A binder at this site on a mobile element protein from Bacillales faced a mixed chemical surface. Nonpolar strand residues, which can be buried against other side chains, lay beside acidic and basic groups that generally need water or a polar partner. Substitutions in a nanobody (VHH) were tried against this surface, each trial building on the running best. Every structure and binding outcome described here came from computation, and none from measurement.

Target sequence: MKWEDVCQAFPEQWVLIEAVQAHTNEKSERILDEIAPLKKFSNSPDAMKAYQEIHREDPRRELYVLHTNRKEPNIIEKKWVGVRR

Starting nanobody: QVQLVETGGGLVQPGGSLRLSCAASGFTFRKYTMGWARQVPGKGLEWVSYISLFDLTAYQSSVKGRFTISRDNAKSTVYLQMNSLKPEDTAVYYCARLGYARDDDSEGKRKAYWGQGTQVTVSS

Here is the predicted structure of the unmutated complex.
């Protein structure tokens, strides 16, 4: 799915997503070409807890916690693996 | 080796129902997002539905409310219940496993895998 599709499917939600396909552009922006939505939440603390549980089990998974009111993910690649608001 | 085997396709009248099944083997099923895609005649491959490792579901707008994806981790199986079928749903339906590994594809973890497909035909 694209980020736009995730926002339409899960409006006004915190989502835990996985980058299935992604690349970093010349501006160091991480562009998510294909997204798998994993879980939805009404609040960020629960979303963070779910992120941390998966990250502990498999730190190689590229995961993000984002709110779907955000029009764009706005991810900057600096070895970052974590939550963005 | 990864195998995905679809069953349950066939010929059905408009308004009818079918249930597709996809038996998976050769990987840790519970760790992967699974999905369905379809090849409509004269068109490219399009996604239909996804189900995450946490059972979160998503649907293409044209099938939302008519199709239901589900999974059974104990049986390593994903299902697609298709109700209120229309002629435009006629396609070859493929089961898919999405990749998840970030920067290592030596074991094919980022690679998407597809089954051989099952034909669904909706016609009078």
């Amino acid at each position: 799915m694209k980020w736009e599709d995730v926002c339409q499917a899960f409006p006004e939600q915190w989502v835990l997503i996985e980058a299935v396909q992604a690349h970093t552009n010349e501006k160091s922006e991480r562009i998510l070409d294909e997204i798998a939505p994993l879980k939805k939440f009404s609040n960020s603390p629960d979303a963070m807890k779910a992120y941390q549980e998966i990250h502990r089990e498999d730190p190689r998974r590229e995961l993000y916690v984002l709110h779907t009111n955000r029009k764009e993910p706005n991810i900057i690649e600096k070895k970052w693996v974590g939550v963005r608001r | 080796q990864v195998q995905l085997v679809e069953t349950g396709g066939g010929l059905v009248q408009p308004g009818g129902s079918l249930r597709l099944s996809c038996a998976a083997s050769g990987f840790t099923f519970r760790k992967y997002t699974m999905g369905w895609a379809r090849q409509v005649p004269g068109k490219g491959l399009e996604w239909v539905s996804y189900i995450s490792l946490f059972d979160l579901t998503a649907y293409q707008s044209s099938v939302k409310g008519r199709f239901t994806i589900s999974r059974d981790n104990a049986k390593s199986t994903v299902y697609l219940q298709m109700n209120s079928l229309k002629p435009e749903d006629t396609a070859v339906y493929y089961c898919a496993r999405l990749g998840y590994a970030r920067d290592d594809d030596s074991e094919g973890k980022r690679k998407a895998y597809w089954g051989q497909g099952t034909q669904v035909t909706v016609s009078s």

Numbering is sequential along each chain and follows no antibody scheme. In the starting model, the binder's CDR2 loop lay against target P37 to K40, while its CDR3 loop reached target V20, R61 and E77.

## Trial 1: Y100Q

The CDR3 substitution Y100Q gave higher predicted affinity and became the running best. The tyrosine had rested against target R61, whereas glutamine only grazed R60 and R61. Binder W47 and Y50 gained contact with target V20, and Y50 with A36, although contacts with target M1 and K40 were lost. Removing the ring may have let the binder settle more closely over V20.

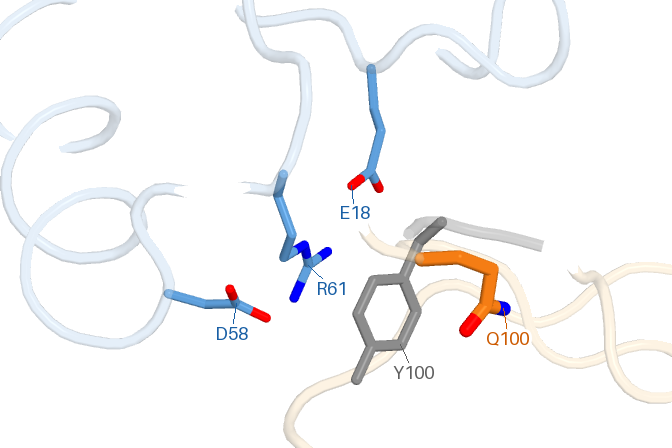
Y100Q is shown with the old side chain in gray, the new one in orange, and target E18, D58 and R61 in blue. Each close-up shows one of several predicted models, with close polar atoms joined by dashes; the text counts only contacts that most of the models share.

## Trial 2: A58L/Q100Y/D105Y

A58L/Q100Y/D105Y produced a far poorer predicted binder and was discarded. In CDR2, L58 added target F10 to the alanine's contacts with M1 and P37. In CDR3, the restored Y100 met target E18 and hydrogen-bonded to R61, while Y105 reached R60. However, the pose shifted, and binder W47 and Y50 left target V20. This trial alone could not assign the loss to one substitution.

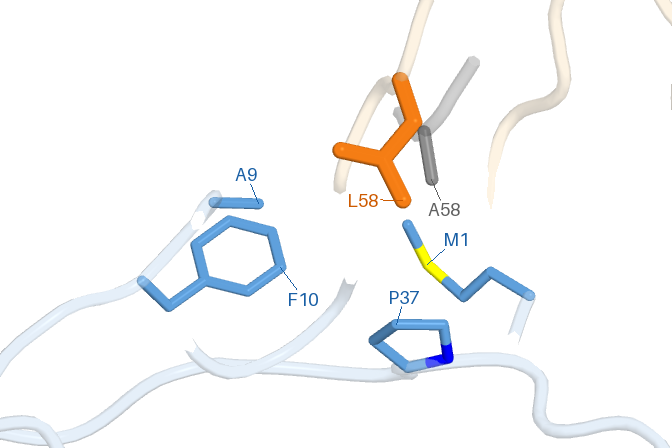
A58L is shown with target M1, A9, F10 and P37.

## Trial 3: L56R/G99H/D105E

With L56R/G99H/D105E, predicted affinity was much lower, and the running best stood. Binder L56 in CDR2 had nestled among target F10, P37, L38 and K39, while G99 and D105 in CDR3 had made only marginal contact. Arginine would plausibly suit that largely nonpolar patch poorly, especially beside a lysine, but the variant could not be placed reliably enough to compare contacts.

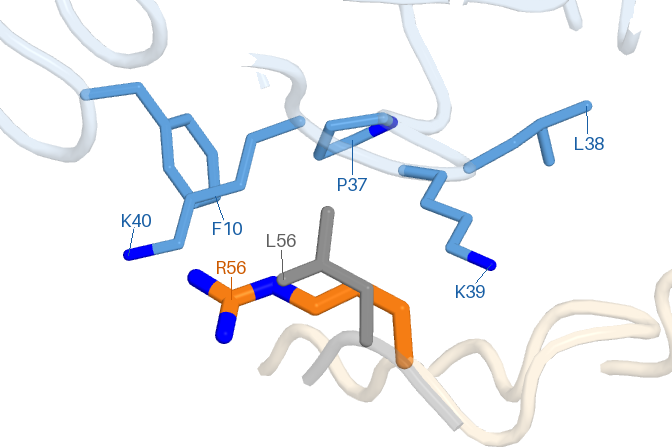
L56R appears beside target F10, P37, L38, K39 and K40.

## Trial 4: A58L

On its own, A58L was expected to hurt binding severely and was not kept. Leucine again reached target F10, the pose again moved, and binder W47 and Y50 lost target V20. New backbone hydrogen bonds from binder A101 to target A19 and V20 did not compensate. This substitution could therefore account for trial 2, probably because the larger side chain levered the binder out of position.

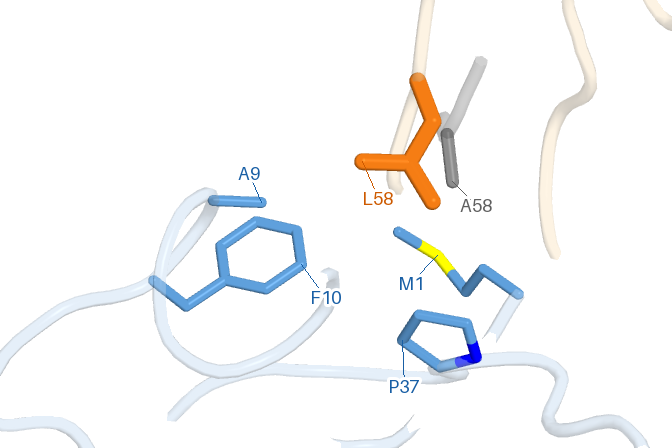
The single substitution A58L is drawn with target M1, A9, F10 and P37.

## Trial 5: L98V

L98V, in CDR3, made a better predicted binder and was carried forward. Valine preserved the leucine's contact with target V20 and added one with E18. Its shorter, β-branched side chain may have fitted more neatly against this strand.

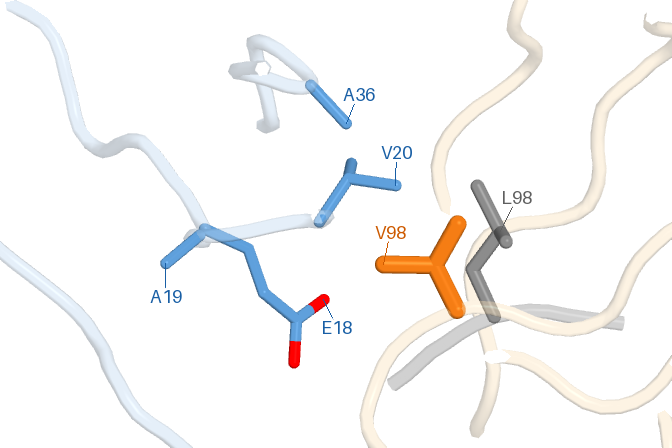
L98V is shown near target E18, A19, V20 and A36.

## Trial 6: T57V

Predicted affinity was essentially unchanged by T57V in CDR2, which was not adopted. Both side chains merely brushed target F10, so exchanging a hydroxyl for a methyl group apparently mattered little at this peripheral position.

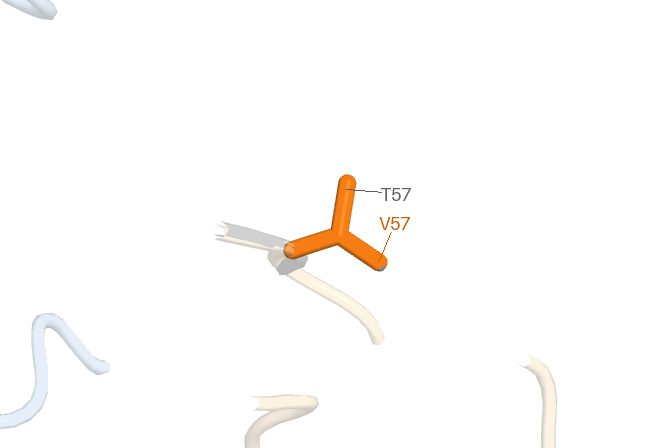
T57V is shown with no target residue near enough to draw.

## Trial 7: E107D/R110I/K111R

The CDR3 combination E107D/R110I/K111R was expected to help and became the running best. The three original residues had made little or no contact. Now D107 lay against target H23, hydrogen-bonded to the T24 backbone and formed a salt bridge with R30, while I110 rested on target Q21. Binder R111 paired with target E62 and bonded to the backbones of A19 and V20, despite the nearby positive charge of R30.

Binder G108 also gained hydrogen bonds to target Q21 and A22, although V98 lost target E18. The loop appeared to have fastened along the strand, but no single substitution could be credited.

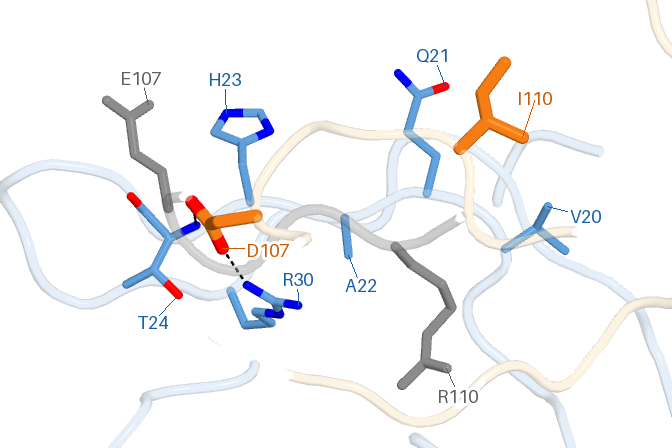
E107D and R110I are shown with target V20, Q21, A22, H23, T24 and R30, the old binder overlaid on the new pose.

## Trial 8: L53M/R102E/G108Y

L53M/R102E/G108Y left predicted affinity about level, so the running best was retained. In CDR2, M53 kept the leucine's contact with target I54 but lost L38. In CDR3, E102 gave up the arginine's salt bridge to target E77 and its backbone bond to R60. Binder Y108 preserved the glycine's backbone bonds and added packing and a hydrogen bond with target H23. These gains and losses may have cancelled, or each may have been small.

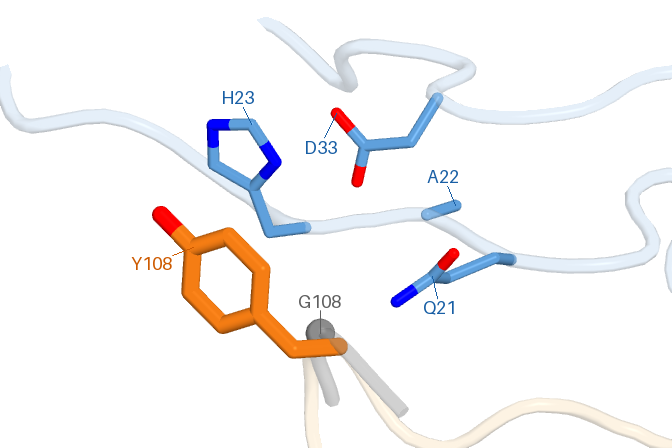
G108Y appears with target Q21, A22, H23 and D33.

## Trial 9: A101L

Predicted affinity was lower with A101L in CDR3, and it was dropped. Leucine leaned on target R60 as alanine had, while binder R111 lost its hydrogen bond to target A19. The extra bulk found no new partner, but the contacts did not clearly explain the decline.

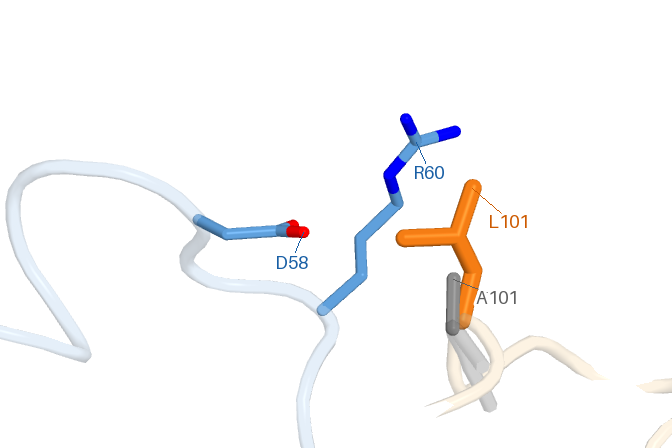
A101L is drawn beside target D58 and R60.

## Trial 10: Y50L

Y50L, in CDR2, yielded a much poorer predicted binder and was rejected. Tyrosine had spanned target V20, E34 and A36 and hydrogen-bonded to E34, whereas leucine reached only A36. This patch seemed to need the breadth of the ring, its polar hydroxyl, or both.

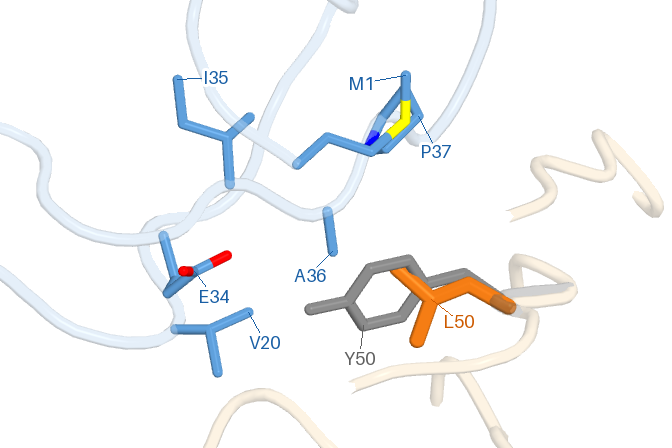
Y50L is shown with target M1, V20, E34, I35, A36 and P37.

## Trial 11: F54Q/L56I/G108Q

F54Q/L56I/G108Q was expected to hurt greatly and was set aside. In CDR2, Q54 bonded to the target K40 backbone but lost the phenylalanine's contacts with L38 and I54. Binder I56 exchanged target P37 and L38 for K40, and Q108 lost the backbone bond to target A22. Poorer nonpolar coverage around L38 was a plausible cause, although the three substitutions were not separated.

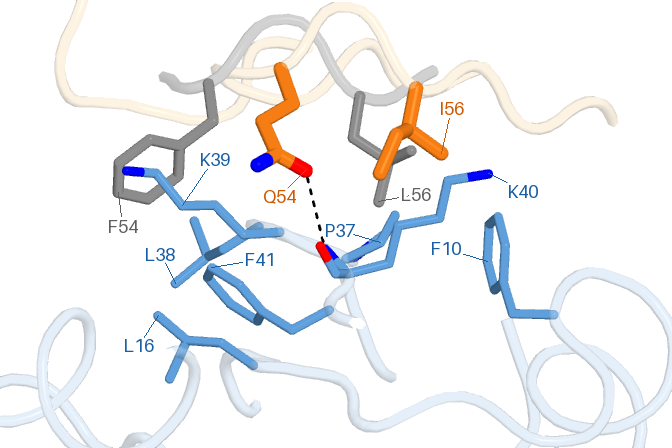
L56I and F54Q appear with target F10, L16, P37, L38, K39, K40 and F41.

## Trial 12: D107I

D107I gave lower predicted affinity and was not carried forward. Isoleucine only skimmed target A22 and H23, forfeiting the aspartate's salt bridge to R30 and hydrogen bond to the T24 backbone. A hydrocarbon side chain can make neither interaction, which suggested that the carboxylate contributed at this CDR3 position.

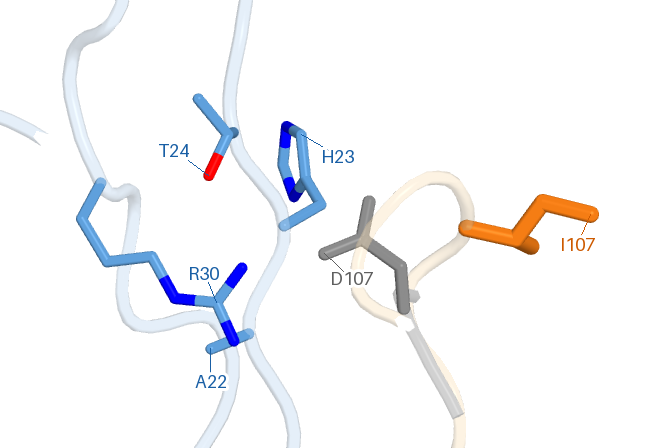
D107I is drawn with target A22, H23, T24 and R30.

## Trial 13: R102S

R102S made no appreciable difference to predicted affinity, and the running best stayed in place. Serine had no lasting target contact, losing the salt bridge to E77 and the backbone bond to R60. As in trial 8, the arginine appeared dispensable, perhaps because repulsion from target R30 had offset its favorable contacts.

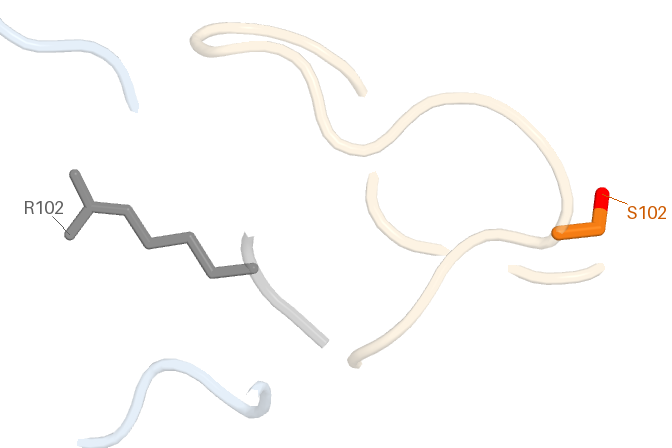
R102S is shown with the old binder overlaid on the new pose and no target residue near enough to draw.

## Trial 14: Y32N/G99R/I110W

A far poorer predicted binder resulted from Y32N/G99R/I110W, which was discarded. In CDR1, N32 lost the tyrosine's contact with target R61. In CDR3, R99 scarcely reached target D58, while W110 covered V20 as well as Q21. Binder Y50 lost V20, possibly displaced by the tryptophan, and a new salt bridge from binder D104 to target R60 did not rescue the combination.

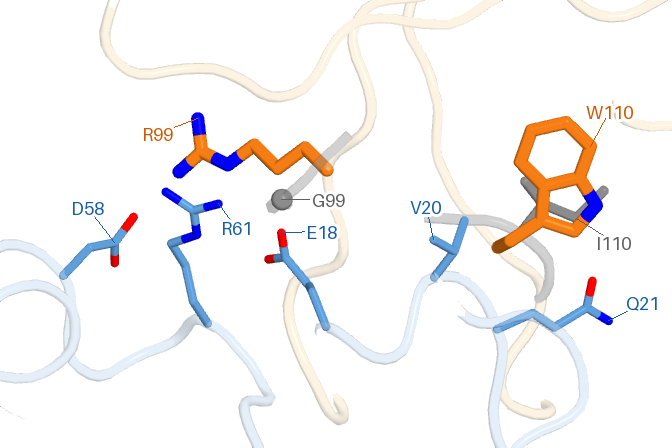
I110W and G99R are shown with target E18, V20, Q21, D58 and R61.

## Trial 15: Y50F/K109T/R111A

Y50F/K109T/R111A was expected to hurt binding and was not retained. F50 kept target V20 and A36 and gained M1, but lacked the hydroxyl that had bonded to E34. Binder position 109 remained peripheral. A111 surrendered the salt bridge to target E62 and the bonds to A19 and V20, while binder D107 lost target H23 and T24. Polar losses in either loop could have explained the result.

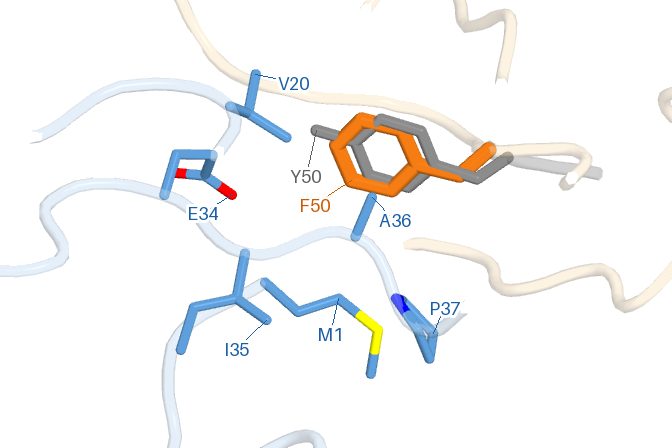
Y50F appears beside target M1, V20, E34, I35, A36 and P37.

## Trial 16: G99R

With G99R alone, predicted affinity was far lower, so glycine was kept. Neither residue made much target contact, yet binder Y32 lost target R61, and binder R111 lost its bonds to target A19 and V20. Glycine's small size or backbone freedom probably allowed the surrounding loops to seat. G99R could thus account for trial 14, and G99H may have contributed similarly in trial 3.

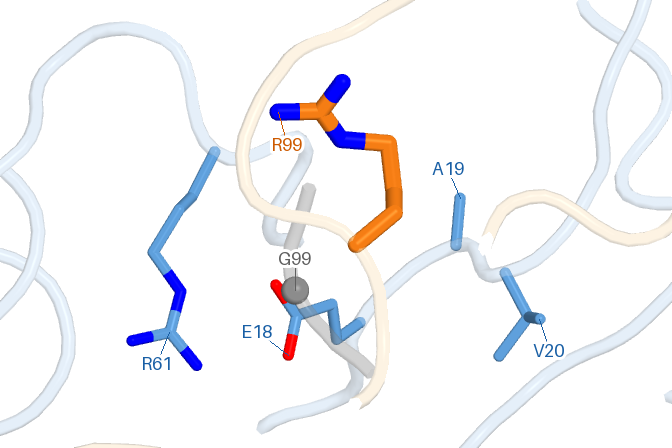
G99R is drawn with target E18, A19, V20 and R61.

## Trial 17: T33N

The CDR1 substitution T33N made a much poorer predicted binder and was rejected. Both residues sat at the margin of target A36 and L38, but the pose moved with asparagine. Binder K31 lost its salt bridge to target E57, and both K31 and Y32 parted from target R61. Threonine may have supported the loop's position, though its own contacts did not show how.

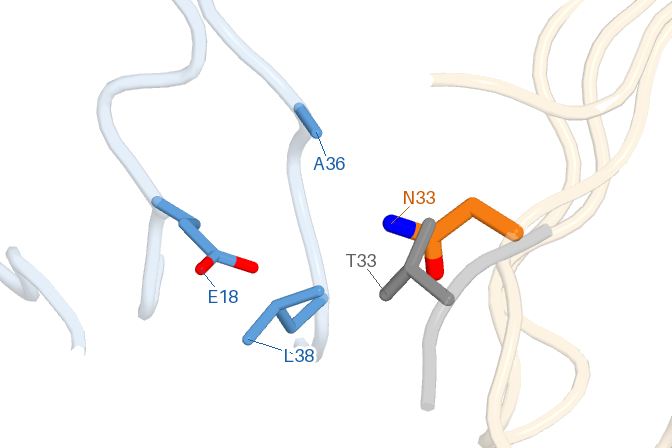
T33N is shown near target E18, A36 and L38.

## What the predictions favored

The overall best design came from trial 7 and carried L98V/Y100Q/E107D/R110I/K111R. Its interface was confidently modelled, and its predicted affinity was far higher than that of the starting nanobody.

Final nanobody: QVQLVETGGGLVQPGGSLRLSCAASGFTFRKYTMGWARQVPGKGLEWVSYISLFDLTAYQSSVKGRFTISRDNAKSTVYLQMNSLKPEDTAVYYCARVGQARDDDSDGKIRAYWGQGTQVTVSS

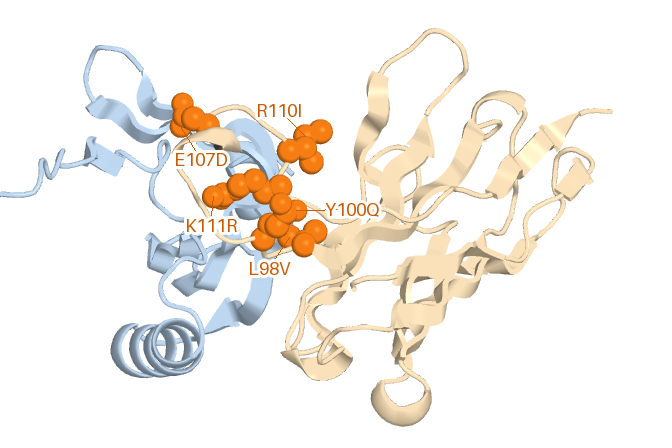
The whole final complex is shown with the target in pale blue, the binder in pale orange and the substituted side chains as orange spheres.

The predictions favored a binder with two complementary regions. One was largely aromatic and nonpolar: framework W47 and CDR2 Y50 over target V20 and E34, with F54 and L56 around target L38. The other was a largely polar CDR3 stretch that hydrogen-bonded along target A19 to T24, with acidic D107 facing target R30 and basic R111 facing target E62. Elsewhere in CDR3, valine was preferred to leucine at 98 and glutamine to tyrosine at 100, while binder positions 57 and 102 tolerated the substitutions tried.

The models argued against enlarging binder A58, G99 or A101, replacing T33 with asparagine, or exchanging Y50 or D107 for an aliphatic residue. Small residues with few contacts appeared to keep the main contacts aligned, and new contacts did not compensate when Y50 was drawn away from target V20.